# Editing a minibinder against a DUF4440 protein

A phenylalanine stands out on one of the target's strands, in a site otherwise rich in alanines and leucines. The target is a DUF4440 domain-containing protein from Stappiaceae, possibly a single domain of it, and the binder is a helical miniprotein of 86 residues. All the complexes here are computer models, so structures and binding outcomes alike are predicted rather than measured.

Target sequence: MSLKDEIAGIGVEFAAALNSKNAAGVAAHYTDDCAVMAPGAPRVDGRSGVQAYWQAAIDAGLANVALNTVEVQDFGDTASEVGTLAGSLGDTALQGKYIVLWRKTGEGWRLHRDIWNFDA

Starting binder: NKREEFEEMLRILGENGIDAESFIKKFFAKNGFPYESLDEFVFGDDDDDDESEEGKRRKKFKKPLRYLLVFLLQVARIILRRLLRQ

Folding the sequences together gives this model.
Amino acid sequence: MSLKDEIAGIGVEFAAALNSKNAAGVAAHYTDDCAVMAPGAPRVDGRSGVQAYWQAAIDAGLANVALNTVEVQDFGDTASEVGTLAGSLGDTALQGKYIVLWRKTGEGWRLHRDIWNFDA
Amino acid sequence: NKREEFEEMLRILGENGIDAESFIKKFFAKNGFPYESLDEFVFGDDDDDDESEEGKRRKKFKKPLRYLLVFLLQVARIILRRLLRQ
């Protein structure tokens, strides 16, 4: 199994946690000292802050999240991923793209730096 | 002005199937604050140095409220951009 396949598999689990409204499960995929950089917002630091961010998105009605890994580069204990995202809020389709810097931990790969924006 | 921008956000979202005001009202109720205090949290002065029990409770509420409002604003911006492209 390639690193790309492994990271894409975690992306599927991440999206599934979001779609099941499990903000704690989403946050568990991040490192302790992670950062999330959402469009139009200041950086959110740390797993508990990231959980609060995703809980707010879920509460607002975020649904039907799908992530598609486009490429992965292997830097040893760090990897970079470029991907596309899809989702919905009410009748509004959400589409965009992201970069994630991944960190290999003793428990597996975790999201360390996560930035995205919307296509339109 | 900030009040007009907020009301425009609610209108854009509402016309597109997202009753954001209902979400925000529920969020206030869930956290034990009256919806009437929204202006205070969103447009009012920062009181982050209030160490009283009420000040601490308001501080714990203010951060997730901000996350919710920013997310809704981004969706409203997506909707507006799509309308302007048509």
């Amino acid at each position: 199994m390639s690193l790309k396949d492994e990271i894409a598999g975690i992306g599927v689990e991440f999206a599934a946690a979001l779609n099941s409204k499990n903000a704690a499960g989403v946050a568990a995929h991040y490192t302790d000292d992670c950062a999330v950089m959402a469009p139009g917002a200041p950086r959110v630091d740390g797993r508990s802050g990231v959980q609060a961010y995703w809980q707010a998105a879920i509460d607002a009605g975020l649904a039907n999240v799908a992530l598609n890994t486009v490429e992965v580069q292997d830097f040893g204990d760090t990897a970079s991923e470029v991907g596309t995202l899809a989702g919905s809020l009410g009748d509004t389709a959400l589409q965009g793209k992201y970069i994630v810097l991944w960190r290999k931990t003793g428990e597996g790969w975790r999201l360390h730096r996560d930035i995205w924006n919307f296509d339109a | 002005n900030k009040r007009e921008e907020f009301e425009e956000m609610l209108r854009i979202l509402g016309e597109n199937g997202i009753d954001a005001e209902s979400f925000i009202k529920k969020f206030f109720a869930k956290n034990g604050f009256p919806y009437e205090s929204l202006d205070e949290f969103v447009f009012g002065d920062d009181d982050d140095d209030d160490e009283s029990e009420e000040g601490k409770r308001r501080k714990k509420f203010k951060k997730p409220l901000r996350y919710l409002l920013v997310f809704l604003l981004q969706v409203a911006r997506i909707i507006l951009r799509r309308l302007l492209r048509q």

The binder lays its fourth helix across the site, with its second helix alongside. Each mutant is made from the running best and compared with it, beginning with the starting binder.

## 1. L72Q/R82E

In the binder's fourth helix, L72 grazes target A60 and L89, while R82 hydrogen-bonds to the backbone of target A93 and A120. How does predicted affinity change with L72Q/R82E?

It falls sharply, and the mutant cannot be placed reliably on the target. Glutamate cannot donate hydrogen bonds as arginine does, and glutamine brings polarity to a nonpolar edge. Either edit could be responsible.

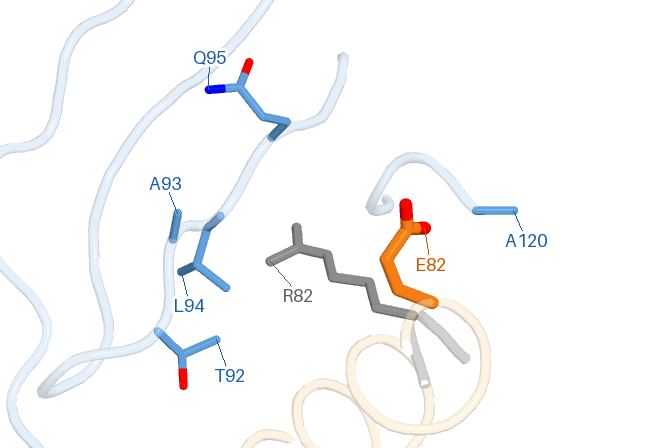
Binder edit R82E near target A93 and A120, with the old side chain gray, the new one orange and target residues blue. Only one of the repeated predictions is pictured each time, with dashes for its possible hydrogen bonds; only those that persist from model to model count as bonds in the text.

## 2. V75I

Binder V75, in the fourth helix, rests against target L89 and T92. Is predicted binding diminished in the V75I mutant?

Yes, it is diminished, and the binder's position becomes uncertain. Isoleucine is just as hydrophobic but one carbon larger, which suggests there is little spare room against these strand residues.

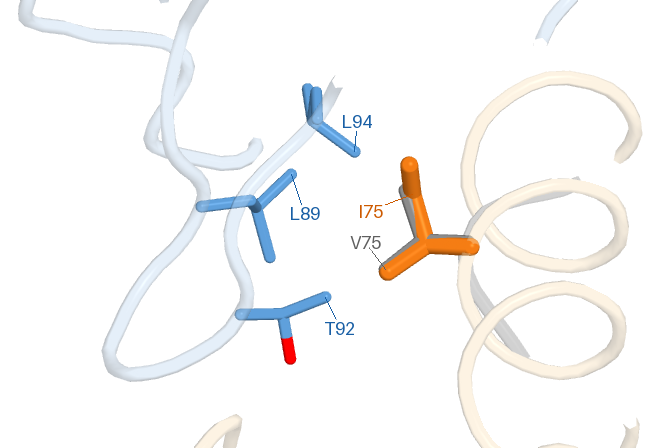
Binder edit V75I beside target L89, T92 and L94.

## 3. F27N

Binder F27, in the second helix, only brushes target D59. What consequence does F27N have for modelled binding?

Binding is predicted to become much weaker, with no trustworthy complex. So light a contact hardly explains this. The ring may also help hold the binder's helices together, a job that suits a small polar asparagine poorly.

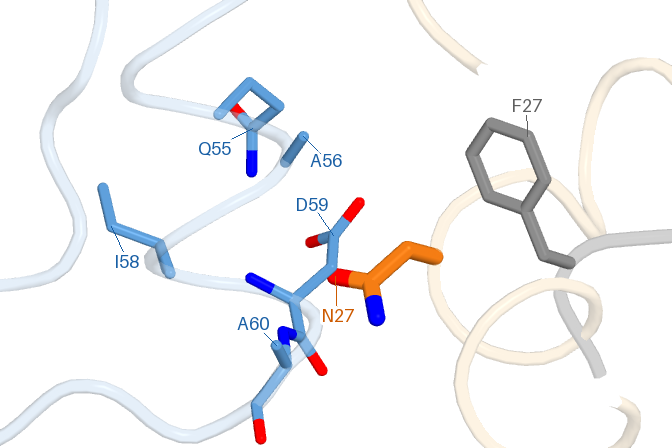
Binder edit F27N near target A56, D59 and A60, with the mutant laid onto the earlier design's pose.

## 4. N16D/R82Q

Binder N16, in the first helix, skims target D91 and T92, and binder R82 bonds to the backbone of target A93 and A120. Does N16D/R82Q hurt predicted binding?

Yes, badly, and the model finds no dependable placement. Glutamine lacks arginine's reach and charge, while the new aspartate may repel target D91. Both mutants that replace R82 fare poorly, but each carries a second edit, so the case for arginine is only suggestive.

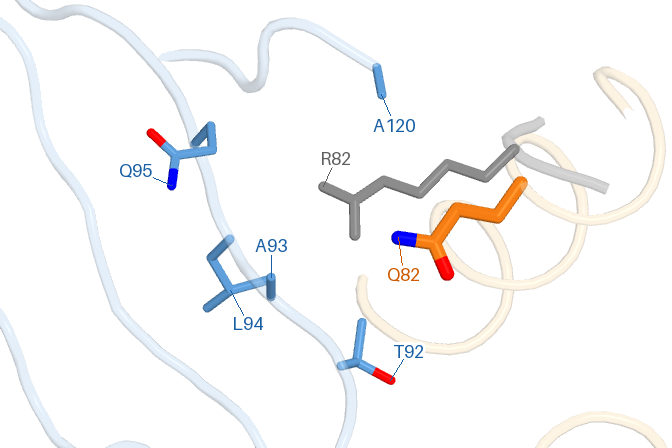
Binder edit R82Q near target A93, Q95 and A120.

## 5. L68M

Binder L68, in the fourth helix, lies against target A60. Would L68M be considered an affinity-maturing edit?

Yes, predicted affinity rises greatly, and this mutant becomes the running best. M68 reaches target D59 as well as A60. Binder F27 now settles against target A56 and D59, and binder F71 reaches target L94. Methionine's flexible, unbranched chain probably fits this shallow helical surface better and lets its neighbours draw closer.

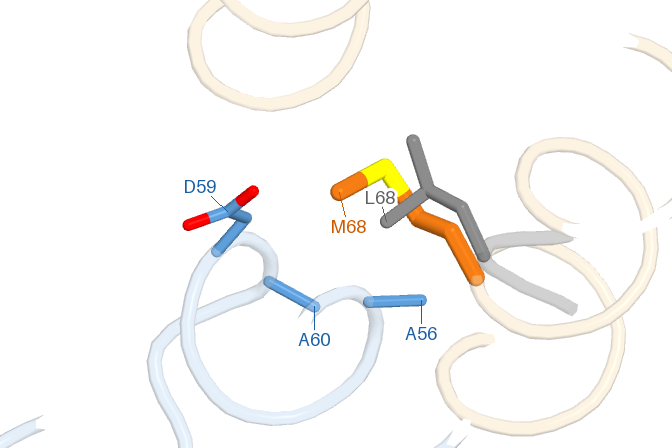
Binder edit L68M beside target A56, D59 and A60.

## 6. E7D

Binder E7, in the first helix, makes no lasting contact with the target. How does predicted affinity respond to E7D?

It falls. D7 also stays clear of the target, though binder F27 loses its contact with target A56. Aspartate is less suited to helices than glutamate, so an indirect effect is possible, but the contacts offer no clear explanation.

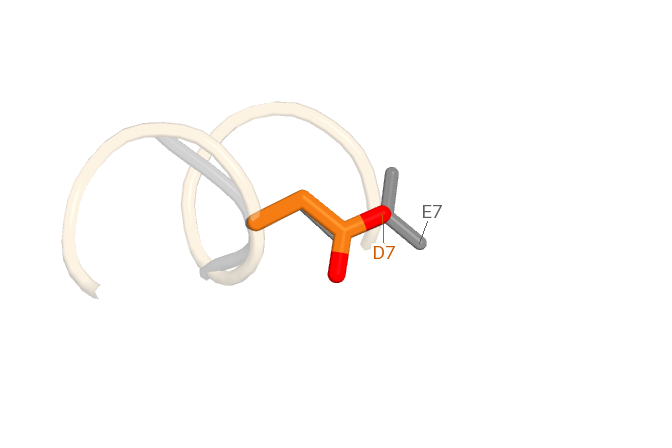
Binder edit E7D, with no target residue close enough to draw.

## 7. N16Q/I78F

Binder N16 grazes target T92, and binder I78, in the fourth helix, sits against target F118 and A120. Is predicted binding diminished in the N16Q/I78F mutant?

Yes, greatly. Q16 remains peripheral, while F78 adds target L94 and binder R81 gains a hydrogen bond to the backbone of target A120. However, binder F27, V70 and F71 lose target A56, G40 and L94 respectively, although F71 picks up A57. The bulky ring may shift the helix, but its effect cannot be separated from that of N16Q.

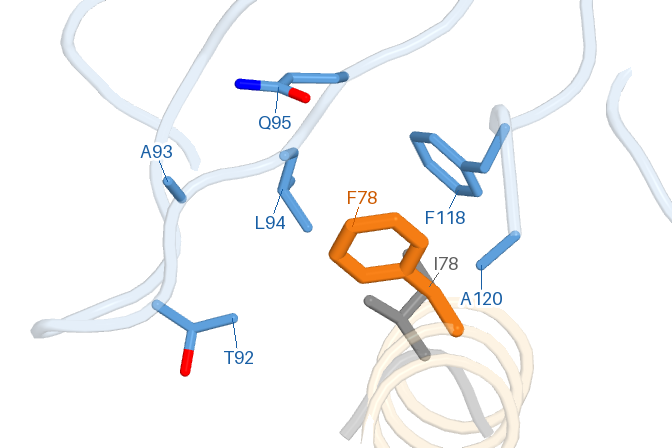
Binder edit I78F near target L94, F118 and A120.

## 8. F27L/Q74R

Binder F27 covers target A56 and D59, and binder Q74, in the fourth helix, meets target P39 and F118. What consequence does F27L/Q74R have for modelled binding?

Binding is predicted to become much weaker. L27 only brushes target D59, and binder F71 loses target L94. R74 keeps glutamine's partners but puts a charge beside nonpolar rings. Losing the aromatic side chain at 27 would fit the F27N result, though either edit may contribute.

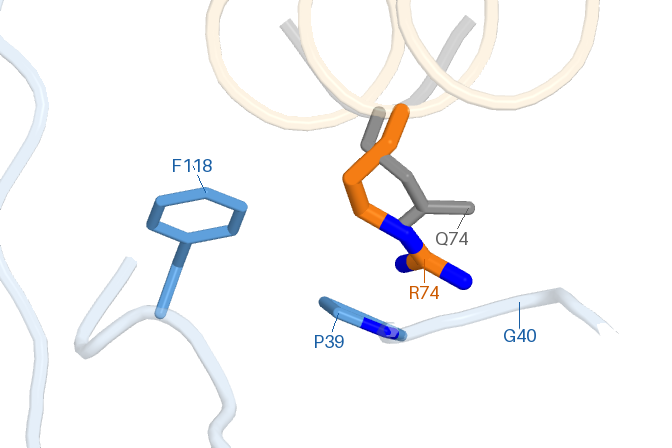
Binder edit Q74R beside target P39, G40 and F118.

## 9. F23I/I78V

Binder F23, in the second helix, touches target A60, and binder I78 touches target F118 and A120. Does F23I/I78V hurt predicted binding?

No, it helps, and both edits join L68M in the running best. I23 keeps target A60, and V78 adds target L94 to its partners. Binder R81 gains a hydrogen bond to the backbone of target A120, while binder F71 loses target L94 and V75 loses target T92.

Smaller hydrophobic side chains may let the binder seat more comfortably, though neither edit can claim the credit alone. The L94 contact and the R81 bond also appear with N16Q/I78F, so they do not guarantee a gain.

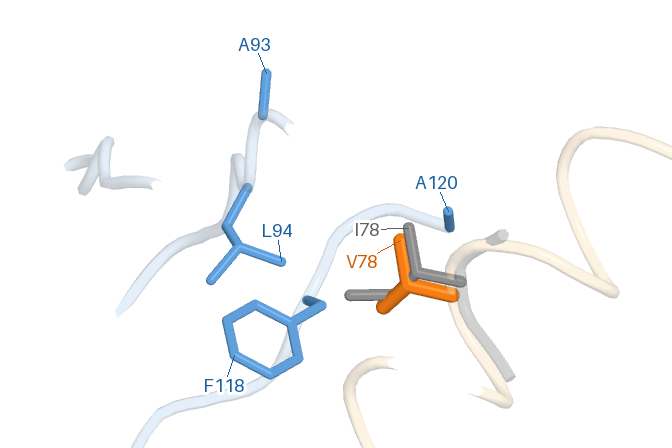
Binder edit I78V near target L94, F118 and A120.

## 10. I18R/I23K

Binder I18, in a loop, leans on target L89, and binder I23 leans on target A60. Would I18R/I23K be considered an affinity-maturing edit pair?

No, it severely erodes predicted affinity, leaving no reliable bound arrangement. Both edits put positive charges against nonpolar side chains, which probably costs hydration without supplying a charged partner.

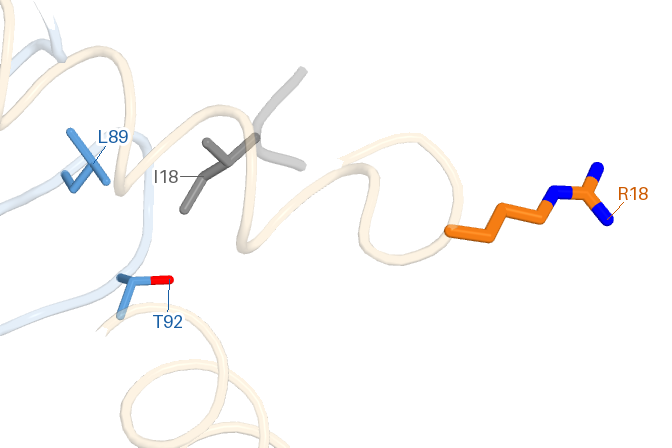
Binder edit I18R near target L89 and T92, with the mutant laid onto the earlier design's pose.

## 11. N1S

Binder N1, at the start of the chain, has no steady partner on the target. How does predicted affinity change with N1S?

It holds steady, and the running best is retained. S1 is equally detached, as might be expected when one small polar residue replaces another at a terminus.

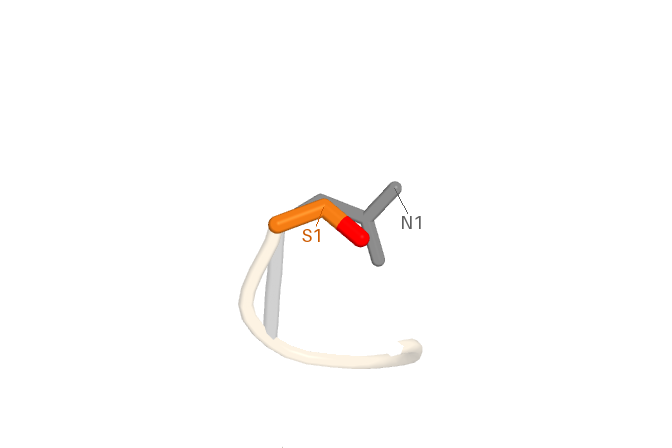
Binder edit N1S, with no target residue near enough to show.

## 12. P64T

Binder P64, in the fourth helix, lightly touches target A56. Is predicted binding diminished in the P64T mutant?

No, it is about the same, and the edit is not carried forward. T64 grazes target A52 and A56, while binder F27 loses A56. This edge position apparently does not need proline, and losing that F27 contact is not always costly.

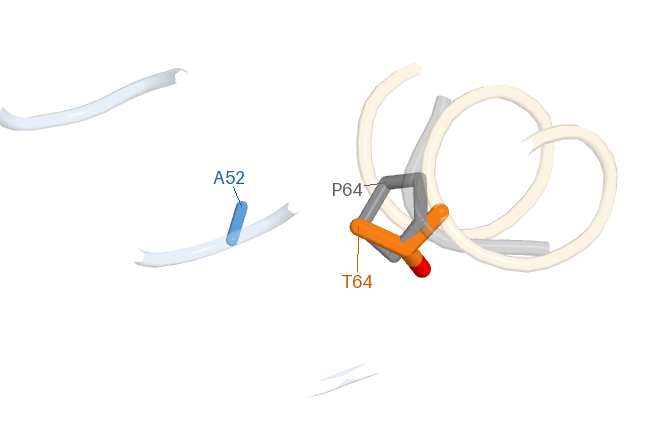
Binder edit P64T beside target A52.

## 13. F41L

Binder F41, in the third helix, has no persistent target contact. What consequence does F41L have for modelled binding?

Binding is predicted to become much weaker. L41 also stays off the target, and binder F27 loses target A56, but P64T tolerates that same loss. The contacts therefore do not account for the drop. Perhaps the ring supports the binder's own fold.

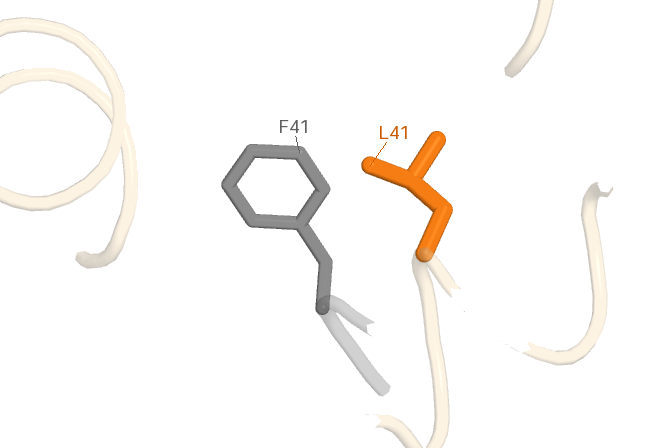
Binder edit F41L, with the old binder laid onto the new pose and no target residue close enough to draw.

## 14. Q74A

Binder Q74 lies against target P39 and F118. Does Q74A hurt predicted binding?

No, it is essentially unchanged, and the running best stays. The new alanine only skims those two residues. Glutamine's contacts seem to contribute little, perhaps because its amide gains little from nonpolar neighbours.

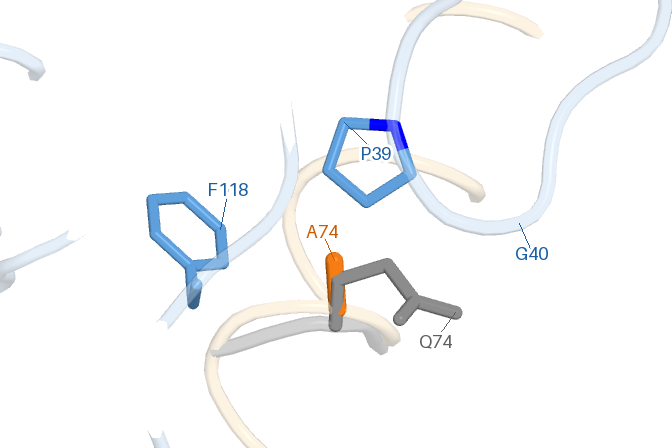
Binder edit Q74A beside target P39, G40 and F118.

## 15. F71A/L72F

Binder F71, midway along the fourth helix's contact face, nestles among target A57, A60, L62 and L89. Its neighbour L72 touches target A60. Would F71A/L72F be considered an affinity-maturing edit pair?

No, predicted affinity drops steeply, and the mutant has no convincing placement. Alanine probably leaves a hydrophobic hollow unfilled, and a ring one position along points in a different direction. That new ring might also cause crowding.

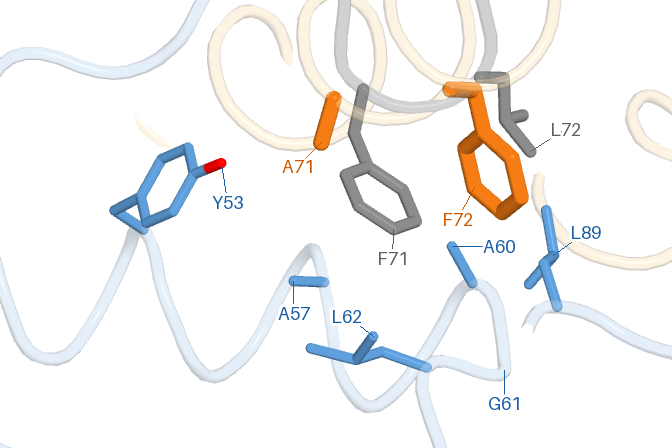
Binder edits F71A/L72F near target A57, A60, L62 and L89, with the mutant laid onto the earlier design's pose.

## 16. Y67K/F71L

Binder Y67, in the fourth helix, covers target V44, A52 and Y53, and binder F71 meets target A57, A60, L62 and L89. How does predicted affinity respond to Y67K/F71L?

It falls sharply. K67 keeps target V44 and Y53 but loses A52. L71 gives up target A60 and L62 while gaining F118. Elsewhere, binder L72 and V75 gain target L89 and T92 respectively, while binder F27 and V78 lose target A56 and L94. The two rings probably fill this surface better than their replacements, though their separate contributions are unknown.

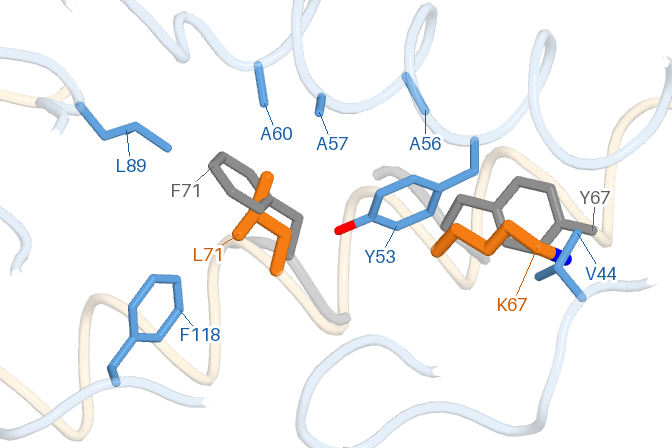
Binder edits Y67K/F71L near target V44, Y53, A57, A60, L89 and F118.

## 17. V70S/Q74A

Binder V70, in the fourth helix, rests on target G40 and A41, and binder Q74 meets P39 in the same target loop, along with F118. Is predicted binding diminished in the V70S/Q74A mutant?

No, it is about level, and neither edit is kept. S70 grazes target P39 and A41, and the alanine at 74 lies against F118. Binder V78 loses target A120, and binder R81 loses its backbone hydrogen bond there. Since Q74A alone is also neutral, the side of the helix facing this loop seems to tolerate small residues.

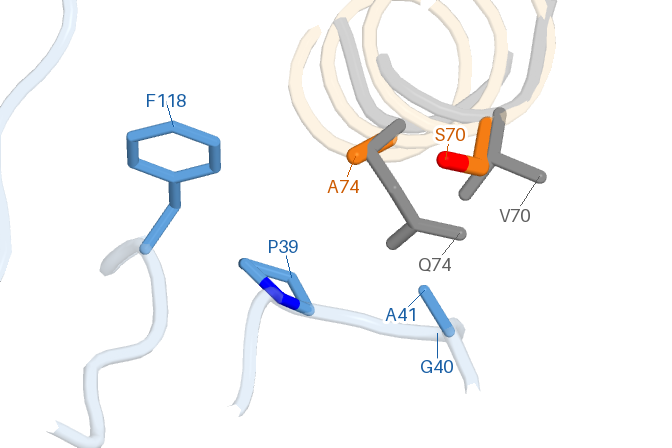
Binder edits V70S/Q74A beside target P39, G40, A41 and F118.

## 18. D46E/K59R

Binder D46, in a loop, and binder K59, in the fourth helix, make no sustained contact with the target. What consequence does D46E/K59R have for modelled binding?

It has essentially none, and the running best stands. Both edits preserve charge and both new side chains remain off the interface, which probably explains the indifference.

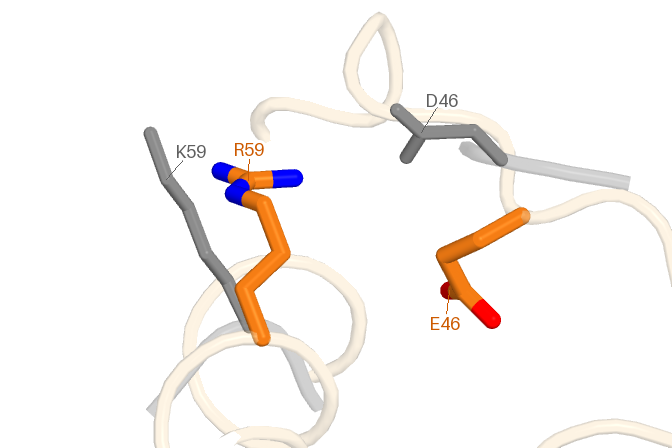
Binder edits D46E/K59R, with no target residue near enough to show.

## 19. E7D/R81L

Binder E7 is away from the interface, while binder R81, late in the fourth helix, touches target A120 and hydrogen-bonds to its backbone. Does E7D/R81L hurt predicted binding?

No, it is essentially unchanged, and the edits are not adopted. L81 still touches target A120 without the hydrogen bond, and binder V78 loses target L94 and A120. D7 remains out of contact. The R81 bond looks dispensable, as it does with V70S/Q74A. The earlier penalty for E7D may depend on the surrounding sequence or be offset here.

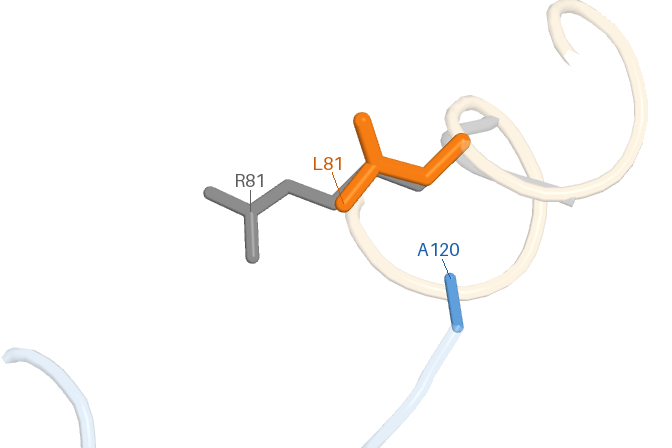
Binder edit R81L beside target A120.

## The best design and what the target wants

The best design overall is the mutant from trial 9, carrying F23I/L68M/I78V. Its modelled interface is confident, and it is predicted to bind far better than the starting binder.

Final binder: NKREEFEEMLRILGENGIDAESIIKKFFAKNGFPYESLDEFVFGDDDDDDESEEGKRRKKFKKPLRYMLVFLLQVARVILRRLLRQ

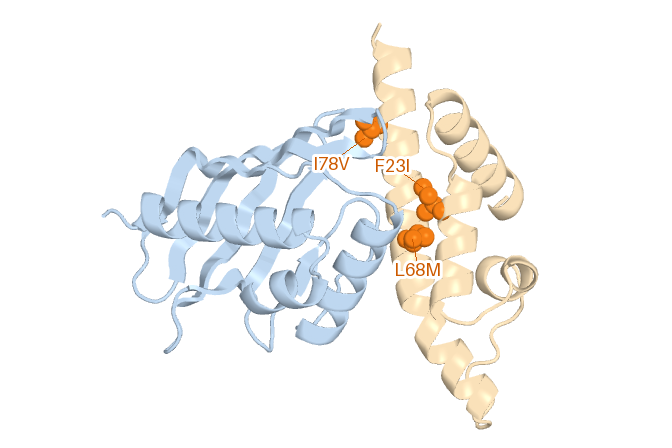
The final complex, with the target pale blue, the binder pale orange and side chains that differ from the start as orange spheres.

The predictions favor a closely fitted hydrophobic face on the binder's fourth helix. The clearest single gain is methionine at 68, against target D59 and A60. Binder Y67 covers target V44, A52 and Y53, and binder F71 sits among target A57, A60, L62 and L89. Both seem best left aromatic, though they are edited only in pairs. Along the target's strands, compact side chains are favored: valine at binder 75, against L89 and L94, and probably valine at 78, against L94, F118 and A120.

Around this core, the models favor phenylalanine at binder 27, over target A56 and D59, and nonpolar residues at binder 18 and 23. Arginine at 82, which bonds to the backbone of target A93, is probably worth keeping. Binder K30 forms a salt bridge with target D59 and binder I79 touches target T92, but neither is tested. Binder positions 64, 70, 74 and 81 tolerate some substitution.

The predictions argue against extra bulk at binder 75 and possibly 78, against charges on the nonpolar contacts, and against shrinking F27 or F41, even though F41 has no steady contact with the target.